# Mutations in a minibinder against the sulfur carrier protein ThiS

The binder covers a surface of Erythrobacteraceae ThiS built mostly from strands and their connecting loops. Valine, isoleucine, alanine and phenylalanine side chains lie there among charged residues and exposed backbone groups.

Target sequence: MSETKTITLNGEPRQTAAATIADLVRELELAPQKVAVERNGEIVPRSTLEEAALASGDMLEIVHFVGAGITRVRLPTRGPSPGAPSPRG

Starting binder, 75 residues: PPIDLEALVAAGAEVVRTEKGTFLISKPEKPPEVMDLLLRQLARLPDYRYQTTTMLDDKDEERVVIYVRRVPPPQ

Modelled complex:
Amino acid sequence: MSETKTITLNGEPRQTAAATIADLVRELELAPQKVAVERNGEIVPRSTLEEAALASGDMLEIVHFVGAGITRVRLPTRGPSPGAPSPRG
Amino acid sequence: PPIDLEALVAAGAEVVRTEKGTFLISKPEKPPEVMDLLLRQLARLPDYRYQTTTMLDDKDEERVVIYVRRVPPPQ
């Protein structure tokens, strides 16, 4: 069925069964045309996201817009995780 | 010669730093030649590589993306 892979997303390890980068982006509830992706030090061109196969060990940096600002995609928390209270609150 | 990141930001790009490099993303209110100026400044820096792509923003408008990383020359 699906192969579970371990990748690094924006500096954090993540397991996923997504086959392509576009599938991973949709798993994050984002549209593939609304992100920019860097994999292993190289841009993944927007037109190739649907065919860019994920592999275990891939290191991804993904950015998207939140309102007028652009930021790296946040991972969903894996449970109650008290962030550092000072910089984030 | 060192890159002047403040000059790149002042030229009107959004900046997102990553572990391996930096995303520079066009601002929606700036004309397209602002990103061209950024590319020309980057081309003056021999220790840097850049790649480009595009993405859509929240209003479905296309933005230019430059990814920049430091890669020293082989010699």

All structures and effects on binding described here are computed estimates, not measured results. Each variant is made from the incumbent, the best design so far, and compared with it. Residues belong to the binder unless assigned to the target.

## V16P

V16, in the first strand, rests against target V63, I70 and R72. The V16P variant is predicted to show much weaker binding than the incumbent. Proline keeps no steady target contact, and because it lacks an amide hydrogen, it may also distort the strand.

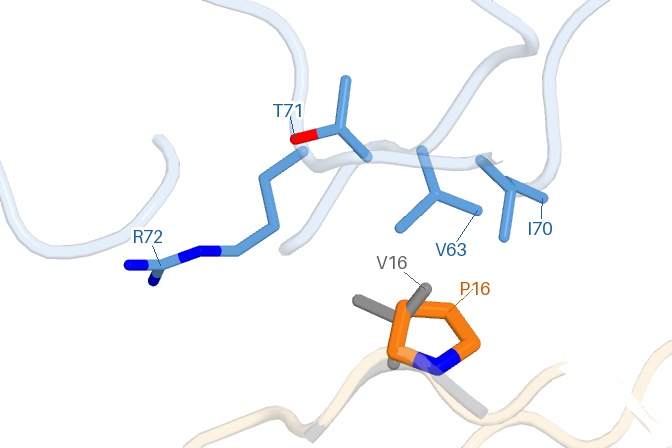
V16P with target V63, I70, T71 and R72, showing the old side chain in gray, the new one in orange and target residues in blue. In every panel, a dashed line is a polar contact in that particular model; the text counts only contacts that most of the models share.

## L56Q+D60E+E62K

L56 pairs its backbone with target Q33 and touches target R46, while D60 and E62 form salt bridges to target K34 and R46, respectively. The combined change is predicted to be roughly neutral for binding and is not kept. Q56 retains the backbone bond and E60 the bridge, but positions 56 and 62 both release target R46, suggesting that those contacts are dispensable.

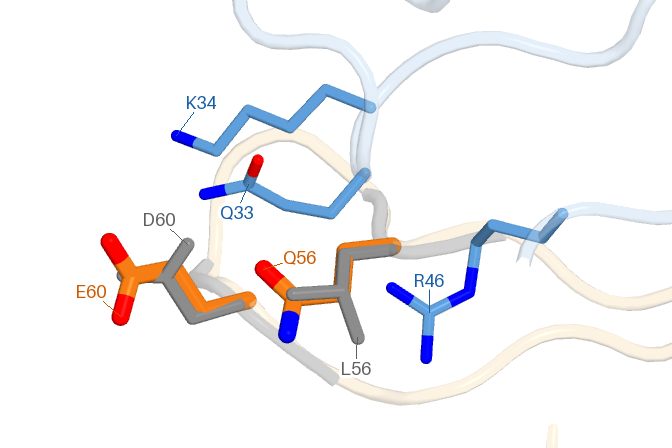
L56Q and D60E with target Q33, K34 and R46.

## I25N

I25, in the second strand, lies against target F65 and I70. With I25N, predicted affinity for the target decreases. Asparagine reaches the same two residues, but its polar amide is probably a poorer partner for their hydrophobic side chains.

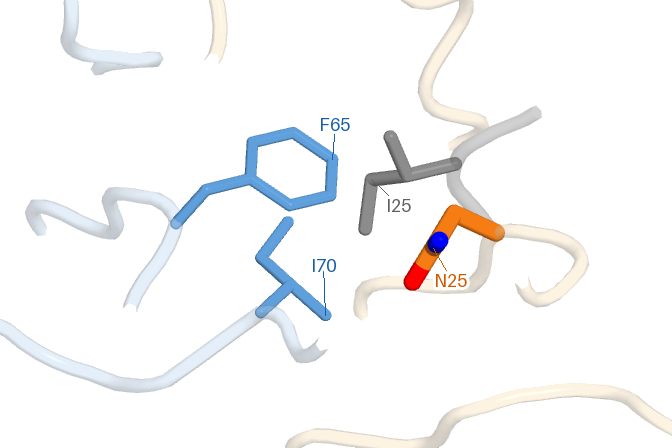
I25N beside target F65 and I70.

## K20G

K20, in the loop between the first two strands, touches target N40. As a variant of the incumbent, K20G is expected to be a far weaker binder. The binder adopts a different pose, with a backbone hydrogen bond from G20 to target R74. Glycine may leave the loop too flexible to hold its original position.

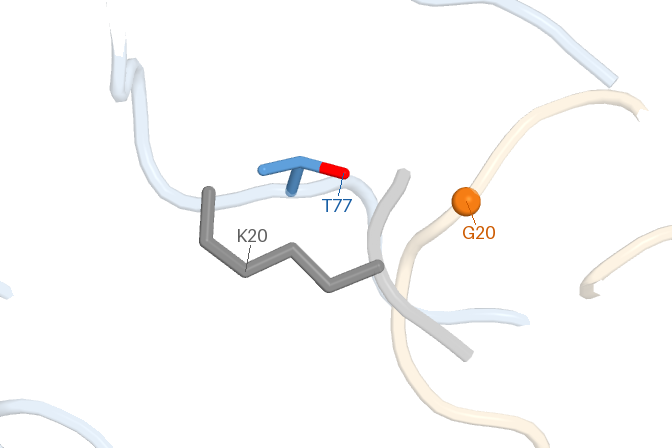
K20G near target T77, with the old binder laid onto the new pose.

## E14Q+K20G+L39E

E14, in the first strand, touches target I70, K20 touches target N40, and L39, in the second helix, has no steady target contact. Compared with the incumbent, these mutations produce much looser modelled binding. The pose shifts, Q14 and E39 make no lasting contact, and G20 only grazes target R74, L75 and T77. K20G, harmful alone, could account for the loss.

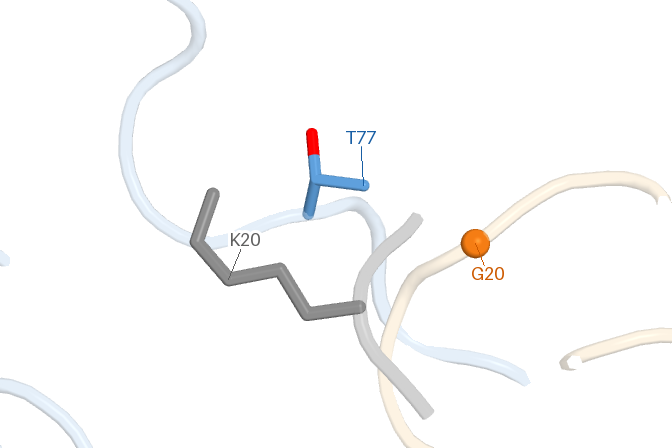
K20G and target T77, with the old binder superimposed on this variant's pose.

## F23E

F23, in the second strand, covers target A36, E38 and V63. Given F23E, binding is expected to be greatly diminished. Glutamate holds none of these contacts, and V16 also loses target V63. Removing the ring probably leaves a packing gap, and the new charge may be repelled by target E38.

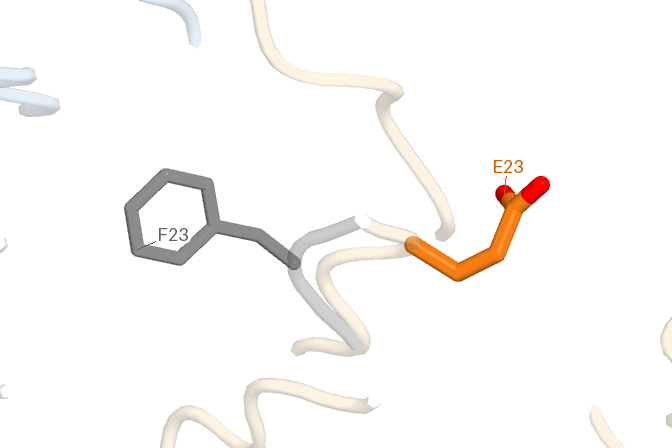
F23E with the old binder laid onto the new pose and no target residue close enough to draw.

## E19V+F23V+Y67R

Loop residue E19 sits near the like charge of target E61, F23 covers target A36, E38 and V63, and Y67, in the fourth strand, lies on target E38 and I43. This variant is predicted to bind far more weakly than the incumbent. V19 makes no steady contact and V23 scarcely reaches target E38, while R67 gains a salt bridge to it. Better charge pairing apparently cannot replace the aromatic packing.

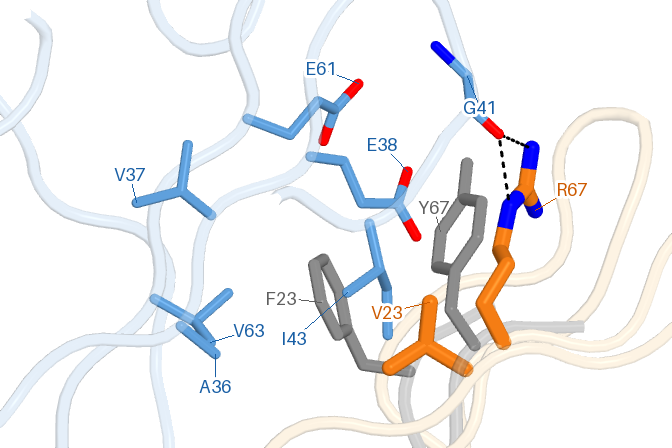
Y67R and F23V with target A36, E38, I43 and V63.

## L56Q+D57Y+E62K

L56 contacts target Q33 and R46, its third-strand neighbour D57 touches target F65, and E62 pairs with target R46. The change severely hurts predicted binding, and no reliable pose emerges. Since L56Q and E62K are tolerated alongside D60E, suspicion falls on the bulky tyrosine, although it is not tested alone.

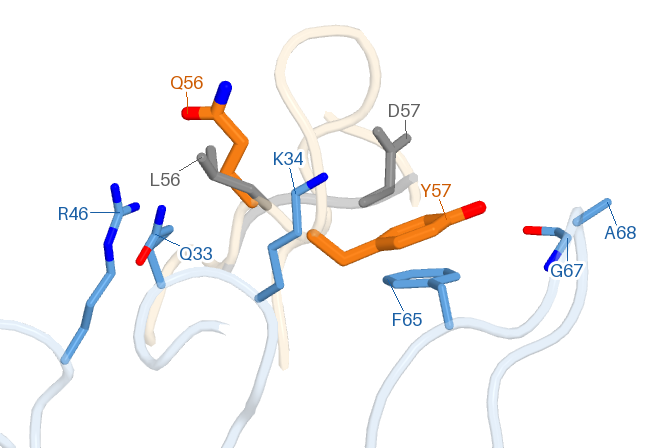
L56Q and D57Y laid onto the earlier pose, with target Q33, K34, R46 and F65.

## V16M+D57W+E62W

V16 meets target V63, I70 and R72, D57 meets target F65, and E62 bridges to target R46. With all three enlarged, affinity is expected to fall sharply. The binder cannot be placed with confidence, so crowding is a plausible cause that contacts cannot confirm.

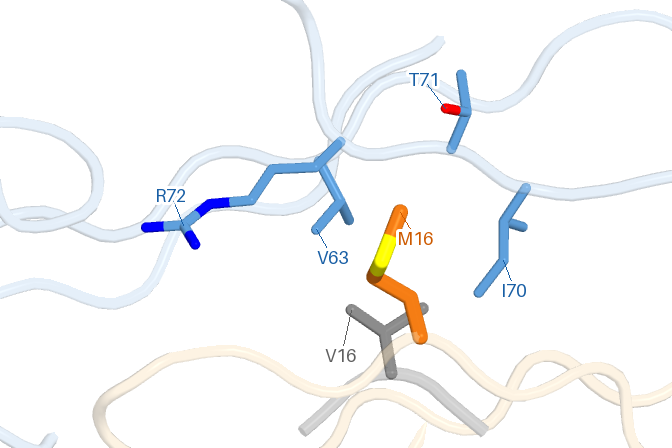
V16M with target V63, I70, T71 and R72.

## F23T+M55Q+Y67K

M55, in the third strand, nestles against target V35, F65 and I70, while F23 and Y67 together cover target A36, E38, I43 and V63. This variant is a much weaker predicted binder than the incumbent. Its pose is uncertain, probably because three polar replacements remove much of the binder's hydrophobic face.

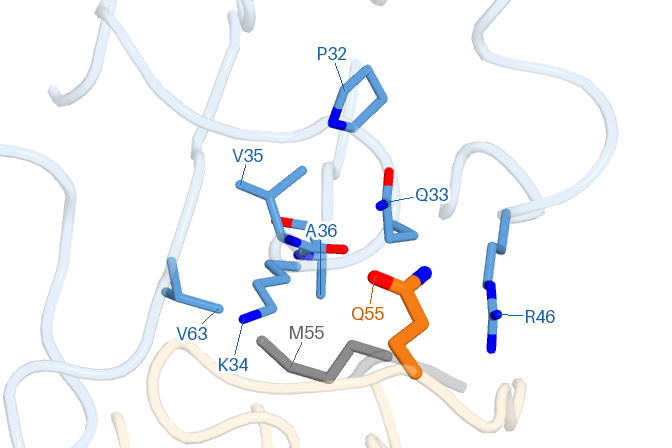
M55Q laid onto the earlier pose, with target K34, V35, A36 and V63.

## T54S

T54, in the third strand, hydrogen-bonds to target R46. Compared with the incumbent, T54S produces tighter computed binding and is carried forward. Serine keeps the same bond, so this contact does not explain the gain. Losing the methyl group may let the hydroxyl settle more comfortably.

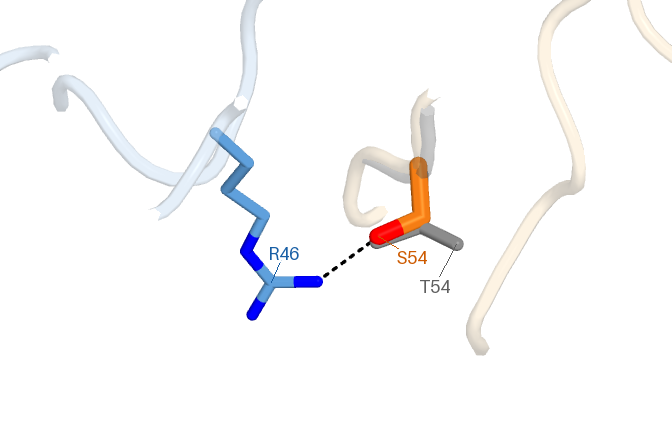
T54S beside target R46.

## F23Y+S54W+Y67R

In the new incumbent, F23 touches target E61 and V63, S54 bonds to target R46, and Y67 covers target E38 and I43. Given these mutations, expected binding is greatly diminished. Y23 keeps only target V63, W54 lies against target R46 with a backbone hydrogen bond, and R67 bridges to target E38. V16, Q51 and T53 each lose a contact, suggesting a poorer fit across the sheet.

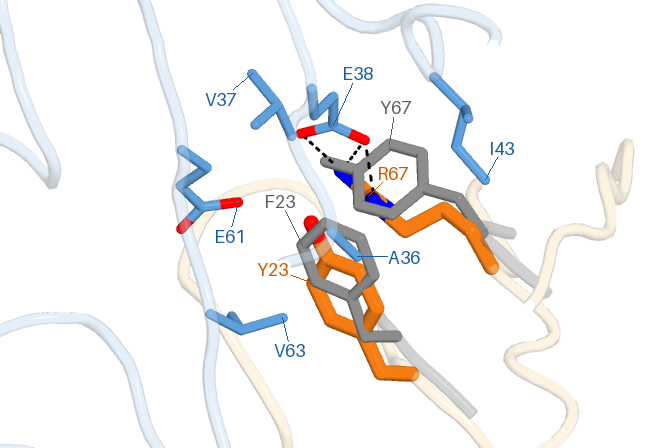
F23Y and Y67R with target E38, I43, E61 and V63.

## I25Y+R63E+R69H

I25 touches target F65 and I70. In the fourth strand, R63 touches target F65, and R69 both rests on target G41 and bonds to its backbone. The variant is expected to bind more weakly than the incumbent. The new residues keep most of these contacts, but T53 and S54 lose their hydrogen bonds to target R46, which may contribute.

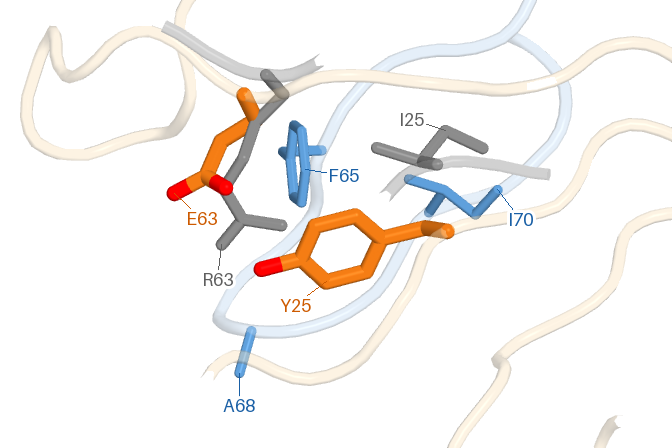
I25Y and R63E with target F65, A68 and I70.

## D58P

D58, in the loop after the third strand, touches target F65 and hydrogen-bonds to the backbone of target G67. The D58P change is predicted to hurt binding. Proline still meets target F65 but cannot make the hydrogen bond, and I25 loses its own contact with target F65. Either loss could matter.

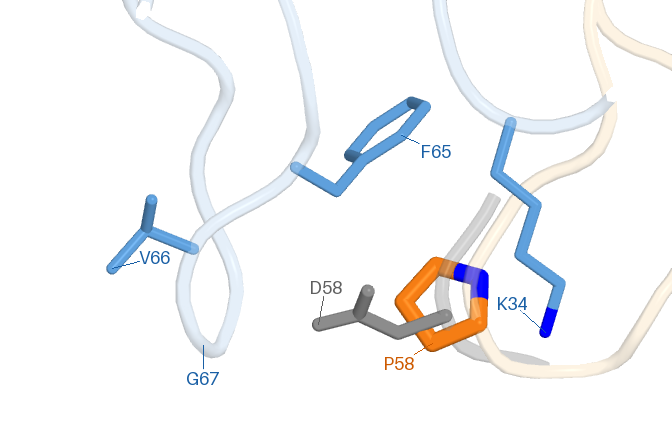
D58P with target K34, F65, V66 and G67.

## V15I+T18R+L56M

V15 grazes target I70, loop residue T18 touches target E61 and R72, and L56 contacts target Q33, K34 and R46. With these mutations, computed affinity drops steeply. R18 gains a salt bridge to target E61, but I15 has no steady contact, M56 releases target R46 and M55 loses target I70. The long arginine may displace the sheet, though no single cause is isolated.

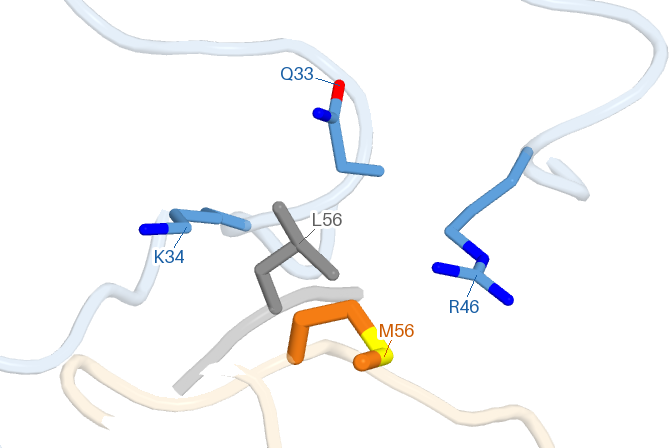
L56M with target Q33, K34 and R46.

## V15N+T52V+D57S

Strand residues V15 and T52 brush target I70 and I43, respectively, and D57 lies against target F65. This variant is modelled as a weaker binder than the incumbent. N15 and S57 keep their partners and V52 loses its faint contact, while M55 and L56 release target H64 and K34, respectively. These small differences offer no clear explanation.

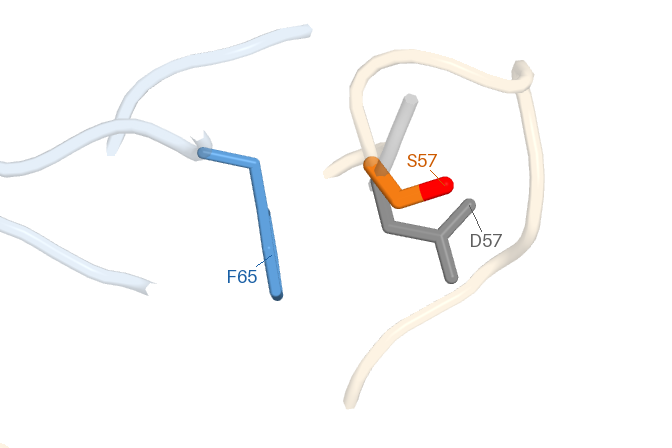
D57S beside target F65.

## R17H+E62A+Y67Q

R17 lightly touches target R72, E62 bridges to target R46, and Y67 covers target E38 and I43. Relative to the incumbent, the mutations produce looser predicted binding. H17 stays marginal, A62 loses the bridge, and Q67 hydrogen-bonds to target E38 and G41 while still touching target I43. Since an earlier variant tolerates losing the bridge, the missing ring is the likelier cause.

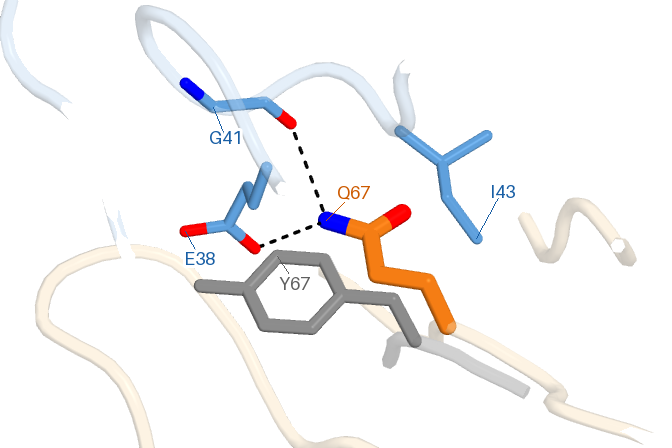
Y67Q with target E38, G41 and I43.

## R17D

R17, in the first strand, makes only glancing contact with target R72. Given R17D, binding is expected to be essentially unaltered, and the incumbent stays. Aspartate is equally peripheral, which probably explains why reversing the charge matters so little.

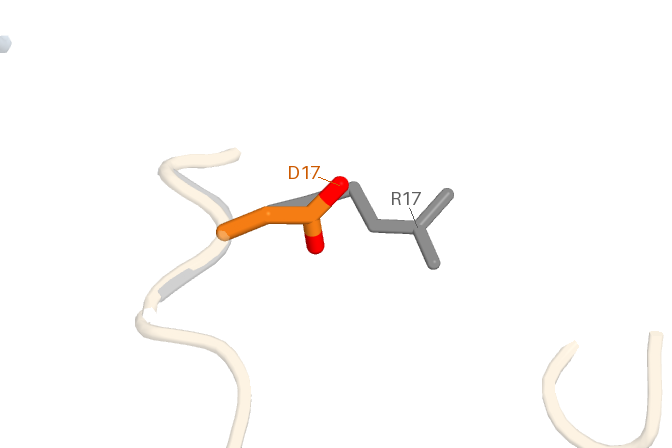
R17D, with no target residue near enough to draw.

## E14Q+K20H+T53D

In the incumbent, E14 touches target I70 and K20 touches target M59. T53, in the third strand, meets target I43 and bonds to the backbone of target R46. The variant is predicted to show stronger binding than the incumbent, and all three mutations are kept. Q14 adds hydrogen bonds to the backbone of target A68 and I70. H20 bonds to target E38 and lies against target N40, G41 and M59, while D53 adds packing against target P45 and R46. Each may help secure the rim of the interface, but their contributions cannot be separated.

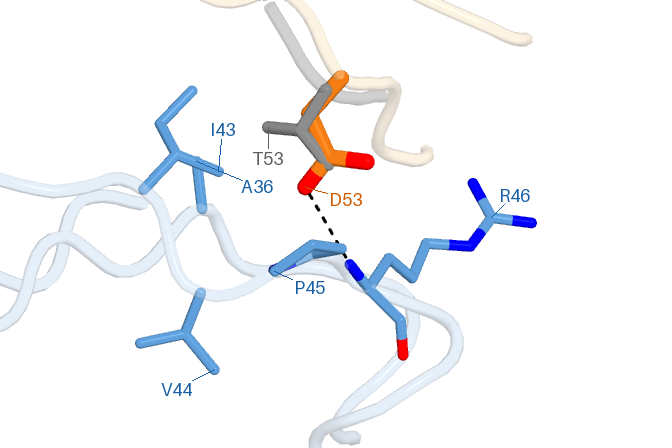
T53D with target I43, V44, P45 and R46.

## Final design: E14Q+K20H+T53D+T54S

The best design overall is predicted to bind far better than the starting binder, and its interface is modelled with confidence.

Final sequence: PPIDLEALVAAGAQVVRTEHGTFLISKPEKPPEVMDLLLRQLARLPDYRYQTDSMLDDKDEERVVIYVRRVPPPQ

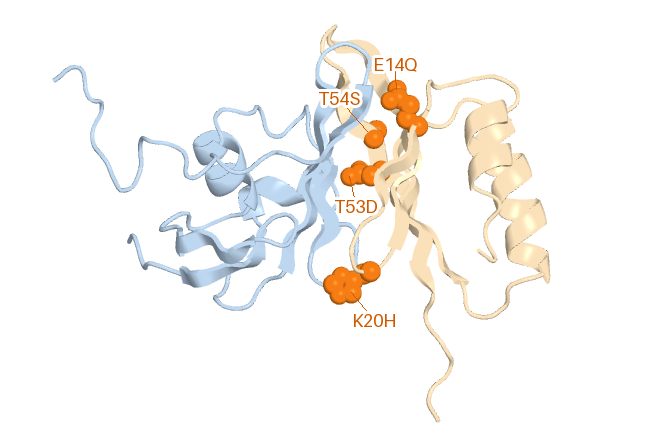
The final complex, with the target in pale blue, the binder in pale orange and side chains that differ from the start as orange spheres.

## What the target wants from a binder

The predictions favor a hydrophobic sheet face over target V35, A36, I43, V63, F65 and I70. Single mutations support valine at 16, phenylalanine at 23 and a nonpolar side chain at 25. Support for methionine at 55 and tyrosine at 67 comes only from combined mutations.

Around this core, they favor hydrogen-bonding side chains: serine at 54 for target R46, aspartate at 58 for the backbone of target G67, and Q14, H20 and D53 as a group. Position 17 tolerates charge reversal, and the salt bridge from E62 appears optional.

They disfavor proline at 16 or 58, glycine at 20, polar replacements in the core and, less certainly, large aromatics at 57. New salt bridges to target E38 or E61 do not rescue predicted binding in variants that also lose packing.